Substitutions in a nanobody modelled against a DUF4160 domain-containing protein from Paracoccaceae

Target sequence: MEVLGIDMTREAYRVSTPVQGVDVLGYVPEGLVMEMLGLNRRPGHGEVYAWLEKHLTAVEAAMTKRYTGGVPKSPFDRITLAEEA

Starting nanobody, numbered sequentially along the chain: QVQLVESGGGLVQPGGSLRLSCAASGFTVSERLMSWVRQAPGEGFEWVSSILGRLTIHDGDSAKGRFTTSRDDAKNTLYLQMSNLQPEDTGVYYCATTEDLSSPFVYDSWGQGTQVTVSS

Modelled complex:
């Protein structure tokens, strides 16, 4: 998975992973990470990177589910694809 | 003791390519946040990219996809593949790491740096 920085308008991290031979761009909301870490402040970049590495399989599964027309299980249903914005 | 040794810098023409290496010892590169950081002459440090486990982290708009970060766990080595180099990429490139992920811009250990010069 590639992490491509934060989209400040969406308040989400841009991520890219191959799905069925195609590089799929998605958004991981900062608020999702904050809530799952139990923070009452914005997570730092390192905290987001650690969270993404820990949940990598779940995030990629959510992106794959979205790419194939499904809806991921909560709370990963908050992950969206770039073409859905 | 933690050591980081950069190599692979040099003089290239605009549009050229280089691959930088960072040989690490005293720790396992796959277990830490590893970063490339550069410093242009007379400027501050600029983060280039990082790798953490299975993640590659970079600013998708900065460098415009010209730089690729990778890791060889068997050699305990970090790589930066640079392509289509421009004069603004000139600087000293450092490999750096930290155990403290709550502060990703504060690094515990640094290499000596390798000079990259892009000049016509």

All structures and binding outcomes described here come from computation rather than experiment.

(1) The starting nanobody, the initial reference, receives isoleucine 57 to tyrosine in CDR2. Ile57 packs against target Val3 and Tyr49. Against the reference, the variant loses heavily on predicted affinity. No reliable bound arrangement emerges, possibly because the ring is too bulky for this site.

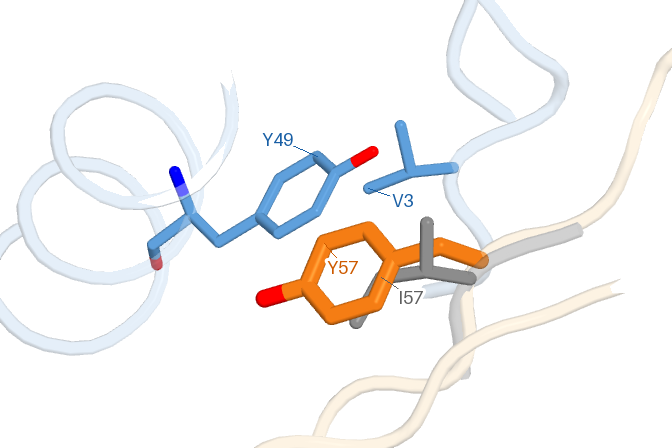
Isoleucine 57 to tyrosine beside target Val3 and Tyr49, with the old side chain gray, the new one orange and target residues blue. Each close-up shows one of several predicted models, with close polar atoms joined by dashes; the description keeps to bonds found in a majority of the models.

(2) Glycine 53 to aspartate accompanies leucine 55 to isoleucine in CDR2. Gly53 grazes target Glu53, while Leu55 contacts target Met1, Val3, Tyr49, Leu52 and Glu53. The pair yields a binder predicted to grip far less firmly than the reference. Its placement is uncertain. Charge repulsion from aspartate or a poor fit of β-branched isoleucine could be responsible.

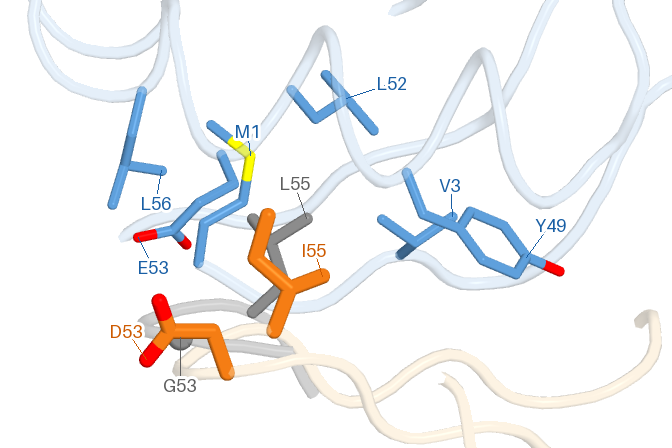
Glycine 53 to aspartate and leucine 55 to isoleucine, with target Met1, Val3, Tyr49, Leu52, Glu53 and Leu56.

(3) Proline 104 to histidine alters a CDR3 residue resting on target His45 and Gly46. The variant is expected to bind better and becomes the reference. His104 touches only His45, and binder Leu52 gains contact with target Ala50. Removing proline may let the loop settle differently, though the contacts offer no clear explanation.

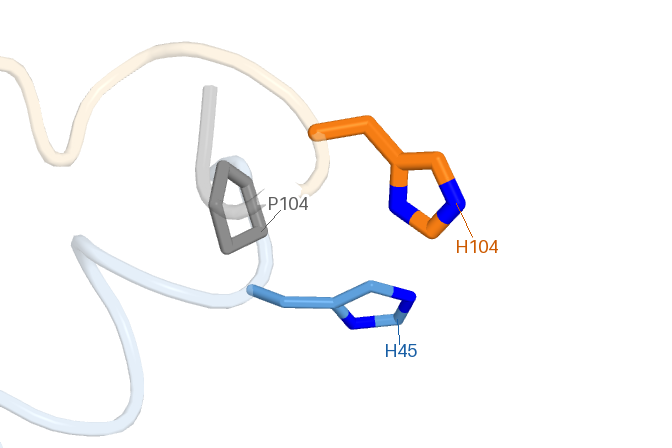
Proline 104 to histidine near target His45, with the old binder laid onto the new pose.

(4) Valine 106 to serine changes a CDR3 residue with no persistent target contact. The substitution has essentially no effect on predicted binding and is not retained. Serine also stays clear of the target, which probably explains the tolerance.

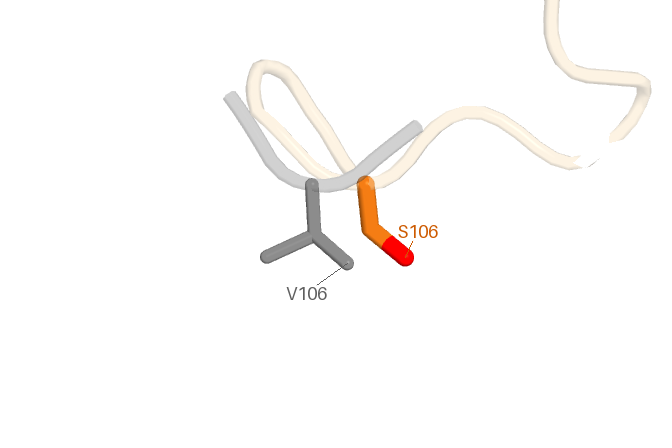
Valine 106 to serine, with no target residue near enough to draw.

(5) Arginine 54 to isoleucine replaces a CDR2 residue that forms a salt bridge and hydrogen bonds with target Glu53, pairs backbones with Met1 and packs against Leu56. With this substitution, predicted affinity falls sharply, and the reference stands. Ile54 touches Glu53 and Leu56, but keeps only its backbone's hydrogen bond to Glu53. Binder residues 54 to 56 all release target Met1. New contacts, from binder Leu33 to target Tyr49 and binder Ser103 to target His45, apparently cannot offset these losses.

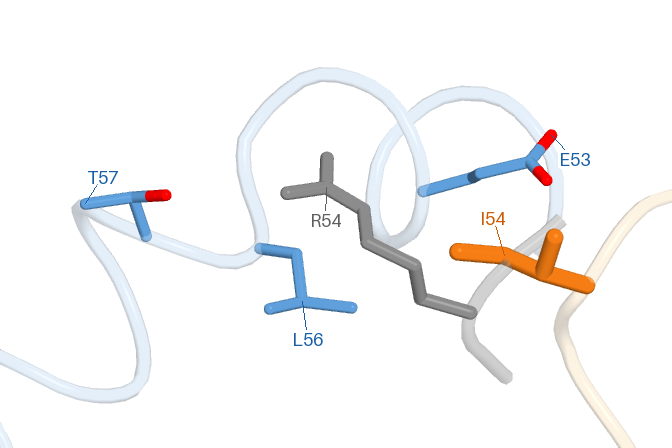
Arginine 54 to isoleucine, with target Glu53, Leu56 and Thr57.

(6) Aspartate 59 to methionine affects a CDR2 residue that only brushes target Leu4. The variant loses to the reference on predicted affinity and is discarded. Met59 makes no lasting contact, and binder Leu55 and His58 lose their packing on target Val3 and Leu4, respectively. Aspartate may therefore help position its neighbours.

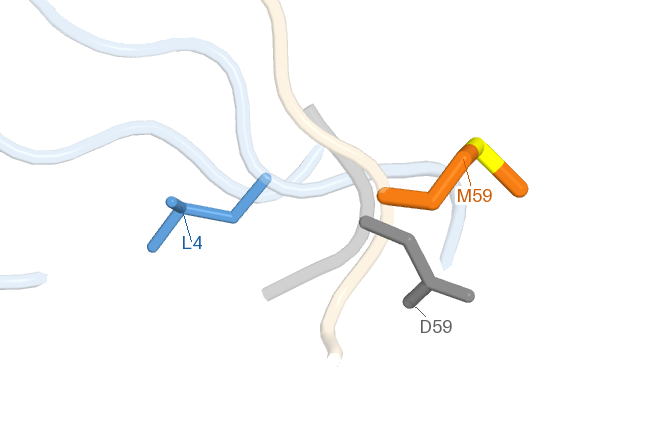
Aspartate 59 to methionine near target Leu4.

(7) Arginine 54 to leucine revisits the residue linking target Met1, Glu53 and Leu56. The resulting binder is modelled to grip much less firmly than the reference and is dropped. Leu54 preserves the Met1 backbone bond and Leu56 packing but loses every interaction with Glu53. Both hydrophobic replacements lack the salt bridge and the bond to the Glu53 backbone, suggesting that arginine's charged tip is what matters.

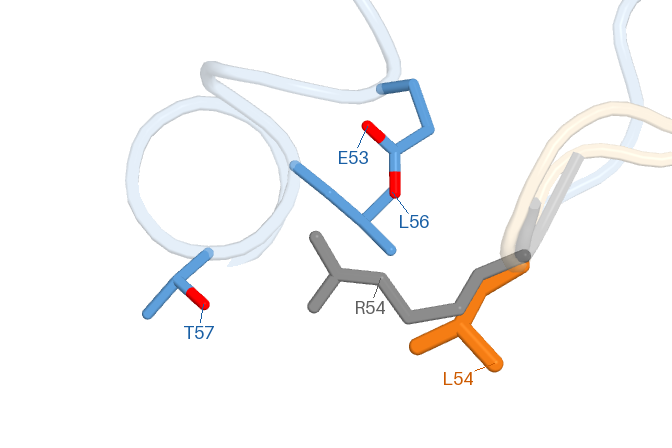
Arginine 54 to leucine, with target Glu53, Leu56 and Thr57.

(8) Serine 103 to proline changes a CDR3 residue with no regular target contact. The variant is predicted to bind better and becomes the reference. Pro103 packs against target Glu47 and binder Phe105 reaches target Gly46, although binder Leu52 and His104 release target Ala50 and His45. Proline may restrain the loop in a shape that suits the start of this helix.

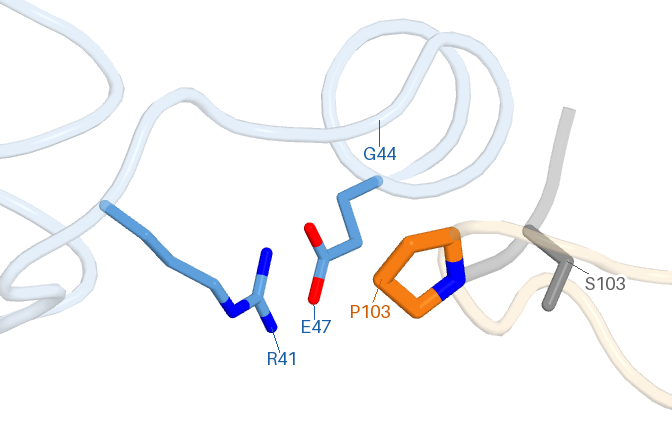
Serine 103 to proline, with target Arg41, Gly44 and Glu47.

(9) Isoleucine 57 to valine shortens the side chain lying against target Val3 and Tyr49. The substitution impairs predicted binding and is not kept. Val57 touches both partners, but binder Arg54 loses its bond to the backbone of target Glu53, and binder Leu55 no longer packs on that glutamate. Isoleucine's extra carbon may help seat the whole loop.

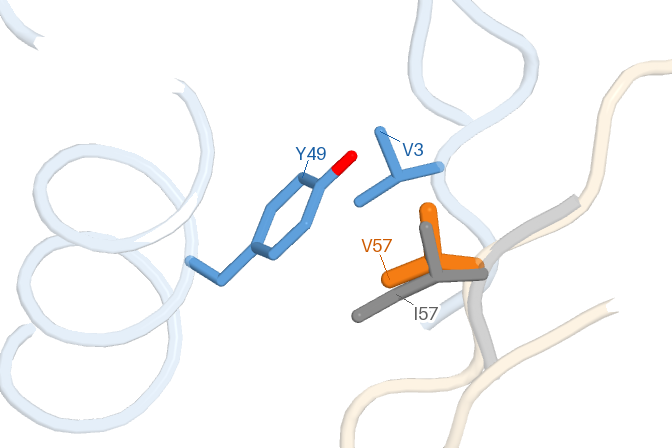
Isoleucine 57 to valine beside target Val3 and Tyr49.

(10) Leucine 52 to tyrosine in CDR2 accompanies serine 102 to glycine in CDR3. Leu52 contacts target Tyr49, whereas Ser102 has no consistent partner. Predicted affinity climbs, and both substitutions enter the reference. Tyr52 spans target Tyr49, Ala50 and Glu53, Gly102 skims Gly46 and Glu47, and binder Pro103 gains target Arg41. The ring plausibly covers more helix while glycine eases the loop's approach, but their contributions cannot be separated.

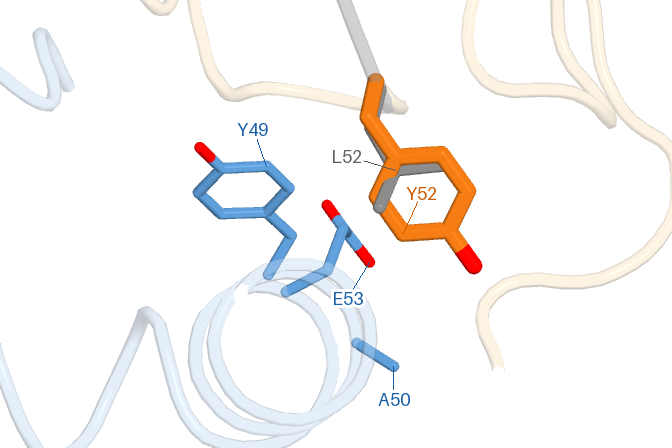
Leucine 52 to tyrosine, with target Tyr49, Ala50 and Glu53.

(11) Arginine 54 to tyrosine is combined with leucine 55 to lysine. Arg54 supplies the salt bridge to target Glu53, and Leu55 nestles among target Met1, Val3, Tyr49, Leu52 and Glu53. The variant loses badly to the reference on predicted affinity and is discarded. No dependable complex is obtained. Losing arginine's bonds or placing a charge in a largely nonpolar site could each account for this.

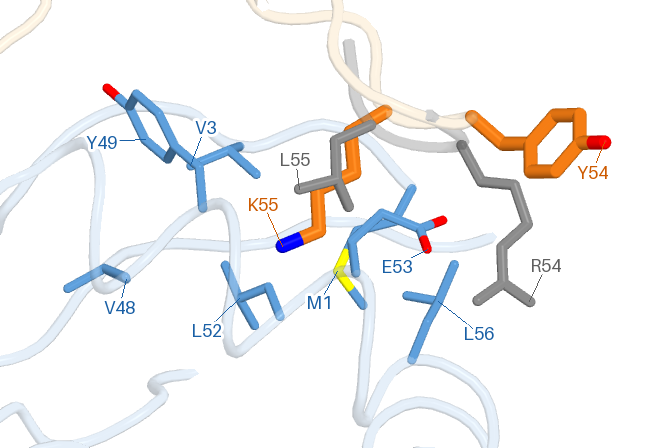
Arginine 54 to tyrosine and leucine 55 to lysine, laid onto the earlier design's pose, with target residues including Met1, Val3, Tyr49 and Glu53.

(12) Leucine 101 to serine replaces a CDR3 residue that packs on target Gly46 and now shares a backbone hydrogen bond with Glu47. This yields a binder expected to grip far less firmly, so the reference is unchanged. Ser101 merely brushes Gly46, Glu47 and Ala50, and the bond disappears. Glycine leaves an exposed patch on the helix, which leucine probably covers better than a small polar residue.

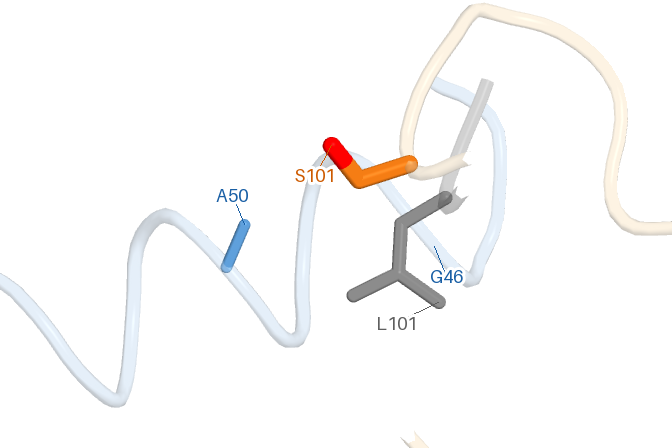
Leucine 101 to serine, with target Gly46 and Ala50.

(13) Isoleucine 57 to asparagine accompanies phenylalanine 105 to methionine. Ile57 contacts target Val3 and Tyr49, and Phe105 covers target Gly46. The variant is predicted to bind much worse and is set aside. Asn57 adds hydrogen bonds to both partners, while Met105 hardly reaches Gly46. Binder Thr56 and His58 gain bonds to target Glu2, and binder Leu33 meets target Tyr49. However, binder Leu55 and His58 release target Val3, and His58 leaves target Leu4. The added bonds seem a poor exchange for strand pairing and nonpolar packing, though neither substitution is isolated.

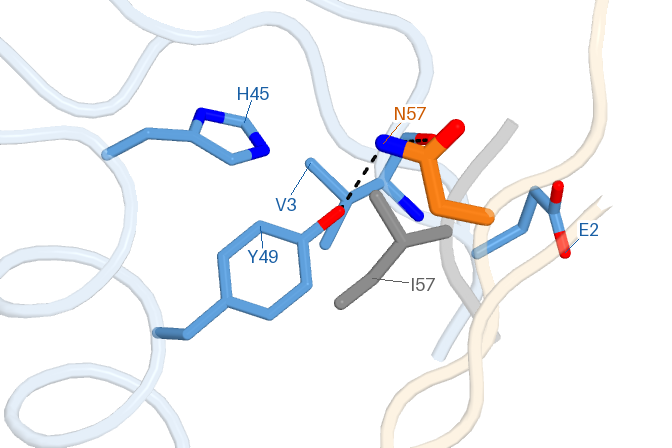
Isoleucine 57 to asparagine, with target Glu2, Val3, His45 and Tyr49.

(14) Tyrosine 52 to asparagine is paired with isoleucine 57 to methionine. Both original residues touch target Tyr49, with Tyr52 also covering Ala50 and Glu53, and Ile57 reaching Val3. The substitutions severely impair predicted binding and are not retained. The binder cannot be placed with confidence, perhaps because two supports around Tyr49 change at once.

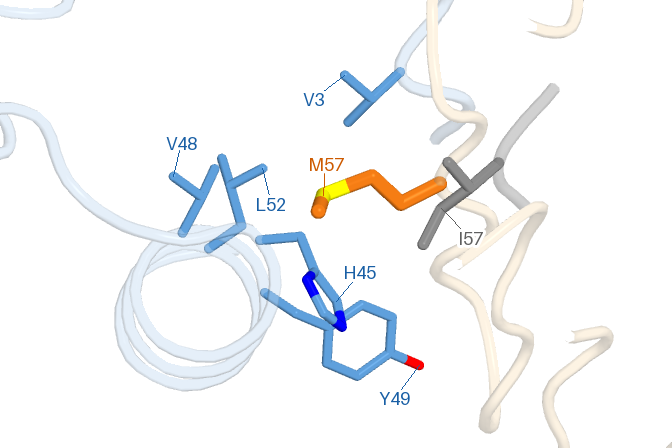
Isoleucine 57 to methionine, with target Val3, His45, Val48, Tyr49 and Leu52.

(15) Leucine 101 to arginine accompanies phenylalanine 105 to isoleucine. Both original residues pack on target Gly46, and Leu101 also bonds to the backbone of target Glu47. Predicted affinity slips, and the reference stands. Ile105 contacts Gly46 and Tyr49, but Arg101 only grazes the helix and lacks the backbone bond, while binder Pro103 releases target Arg41. The resemblance to variant 12 suggests, without proving, that losing leucine contributes.

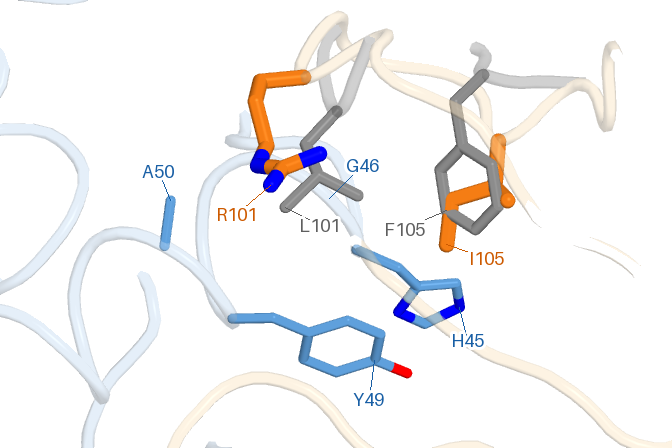
Leucine 101 to arginine and phenylalanine 105 to isoleucine, with target His45, Gly46, Tyr49 and Ala50.

(16) Glycine 102 to lysine is combined with proline 103 to glutamine. Gly102 skims target Gly46 and Glu47, and Pro103 packs against target Arg41 and Glu47. The variant loses to the reference on predicted affinity and is dropped. Lys102 lies against the like-charged Arg41, Gln103 has no stable partner, and binder Phe105 leaves target Gly46. Repulsion and a looser loop may outweigh new contacts from binder Leu33, Arg54 and His104 to target Tyr49, Glu53 and Gly44, respectively.

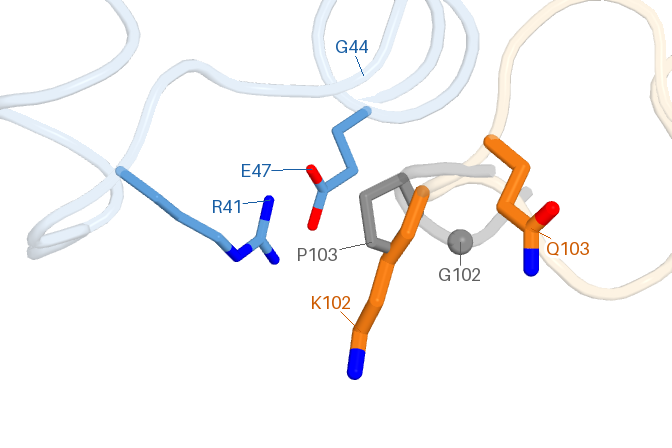
Glycine 102 to lysine and proline 103 to glutamine, with target Arg41, Gly44 and Glu47.

The best design overall is variant 10, carrying leucine 52 to tyrosine, serine 102 to glycine, serine 103 to proline and proline 104 to histidine. Its interface is confidently modelled, and it is predicted to bind far better than the starting nanobody.

Final sequence: QVQLVESGGGLVQPGGSLRLSCAASGFTVSERLMSWVRQAPGEGFEWVSSIYGRLTIHDGDSAKGRFTTSRDDAKNTLYLQMSNLQPEDTGVYYCATTEDLGPHFVYDSWGQGTQVTVSS

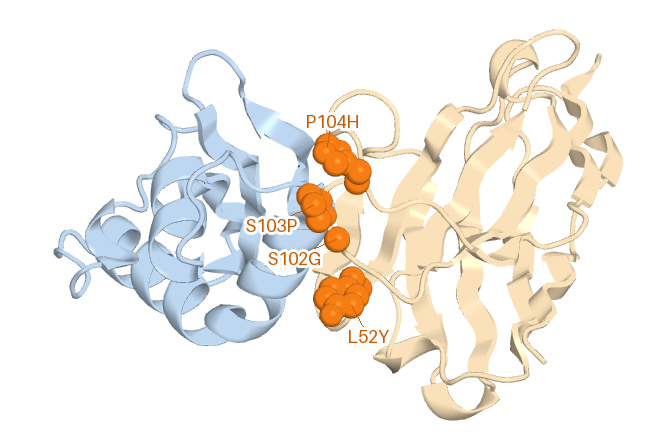
The final complex, with the target pale blue, the binder pale orange and side chains differing from the start as orange spheres.

The predictions favor a CDR2 that pairs with the target's first strand through the backbones of Arg54, Thr56 and His58 while packing against the nearby helix. On the binder, they favor arginine at 54 for target Glu53, isoleucine at 57 for target Val3 and Tyr49, and a supporting aspartate at 59. Leucine at 55 and tyrosine at 52 also appear well suited, although both are varied only in pairs.

In CDR3, the predictions favor leucine at 101 over target Gly46, proline at 103 against target Arg41 and Glu47, and histidine over proline at 104, despite its lack of steady contact in the final model. Glycine at 102 and phenylalanine at 105 have less direct support, and 106 tolerates serine. They disfavor hydrophobic replacements at 54, larger or smaller side chains at 57 and a small polar residue at 101. More tentatively, they disfavor charge in the nonpolar site around 55 and like charges beside target Glu53 or Arg41.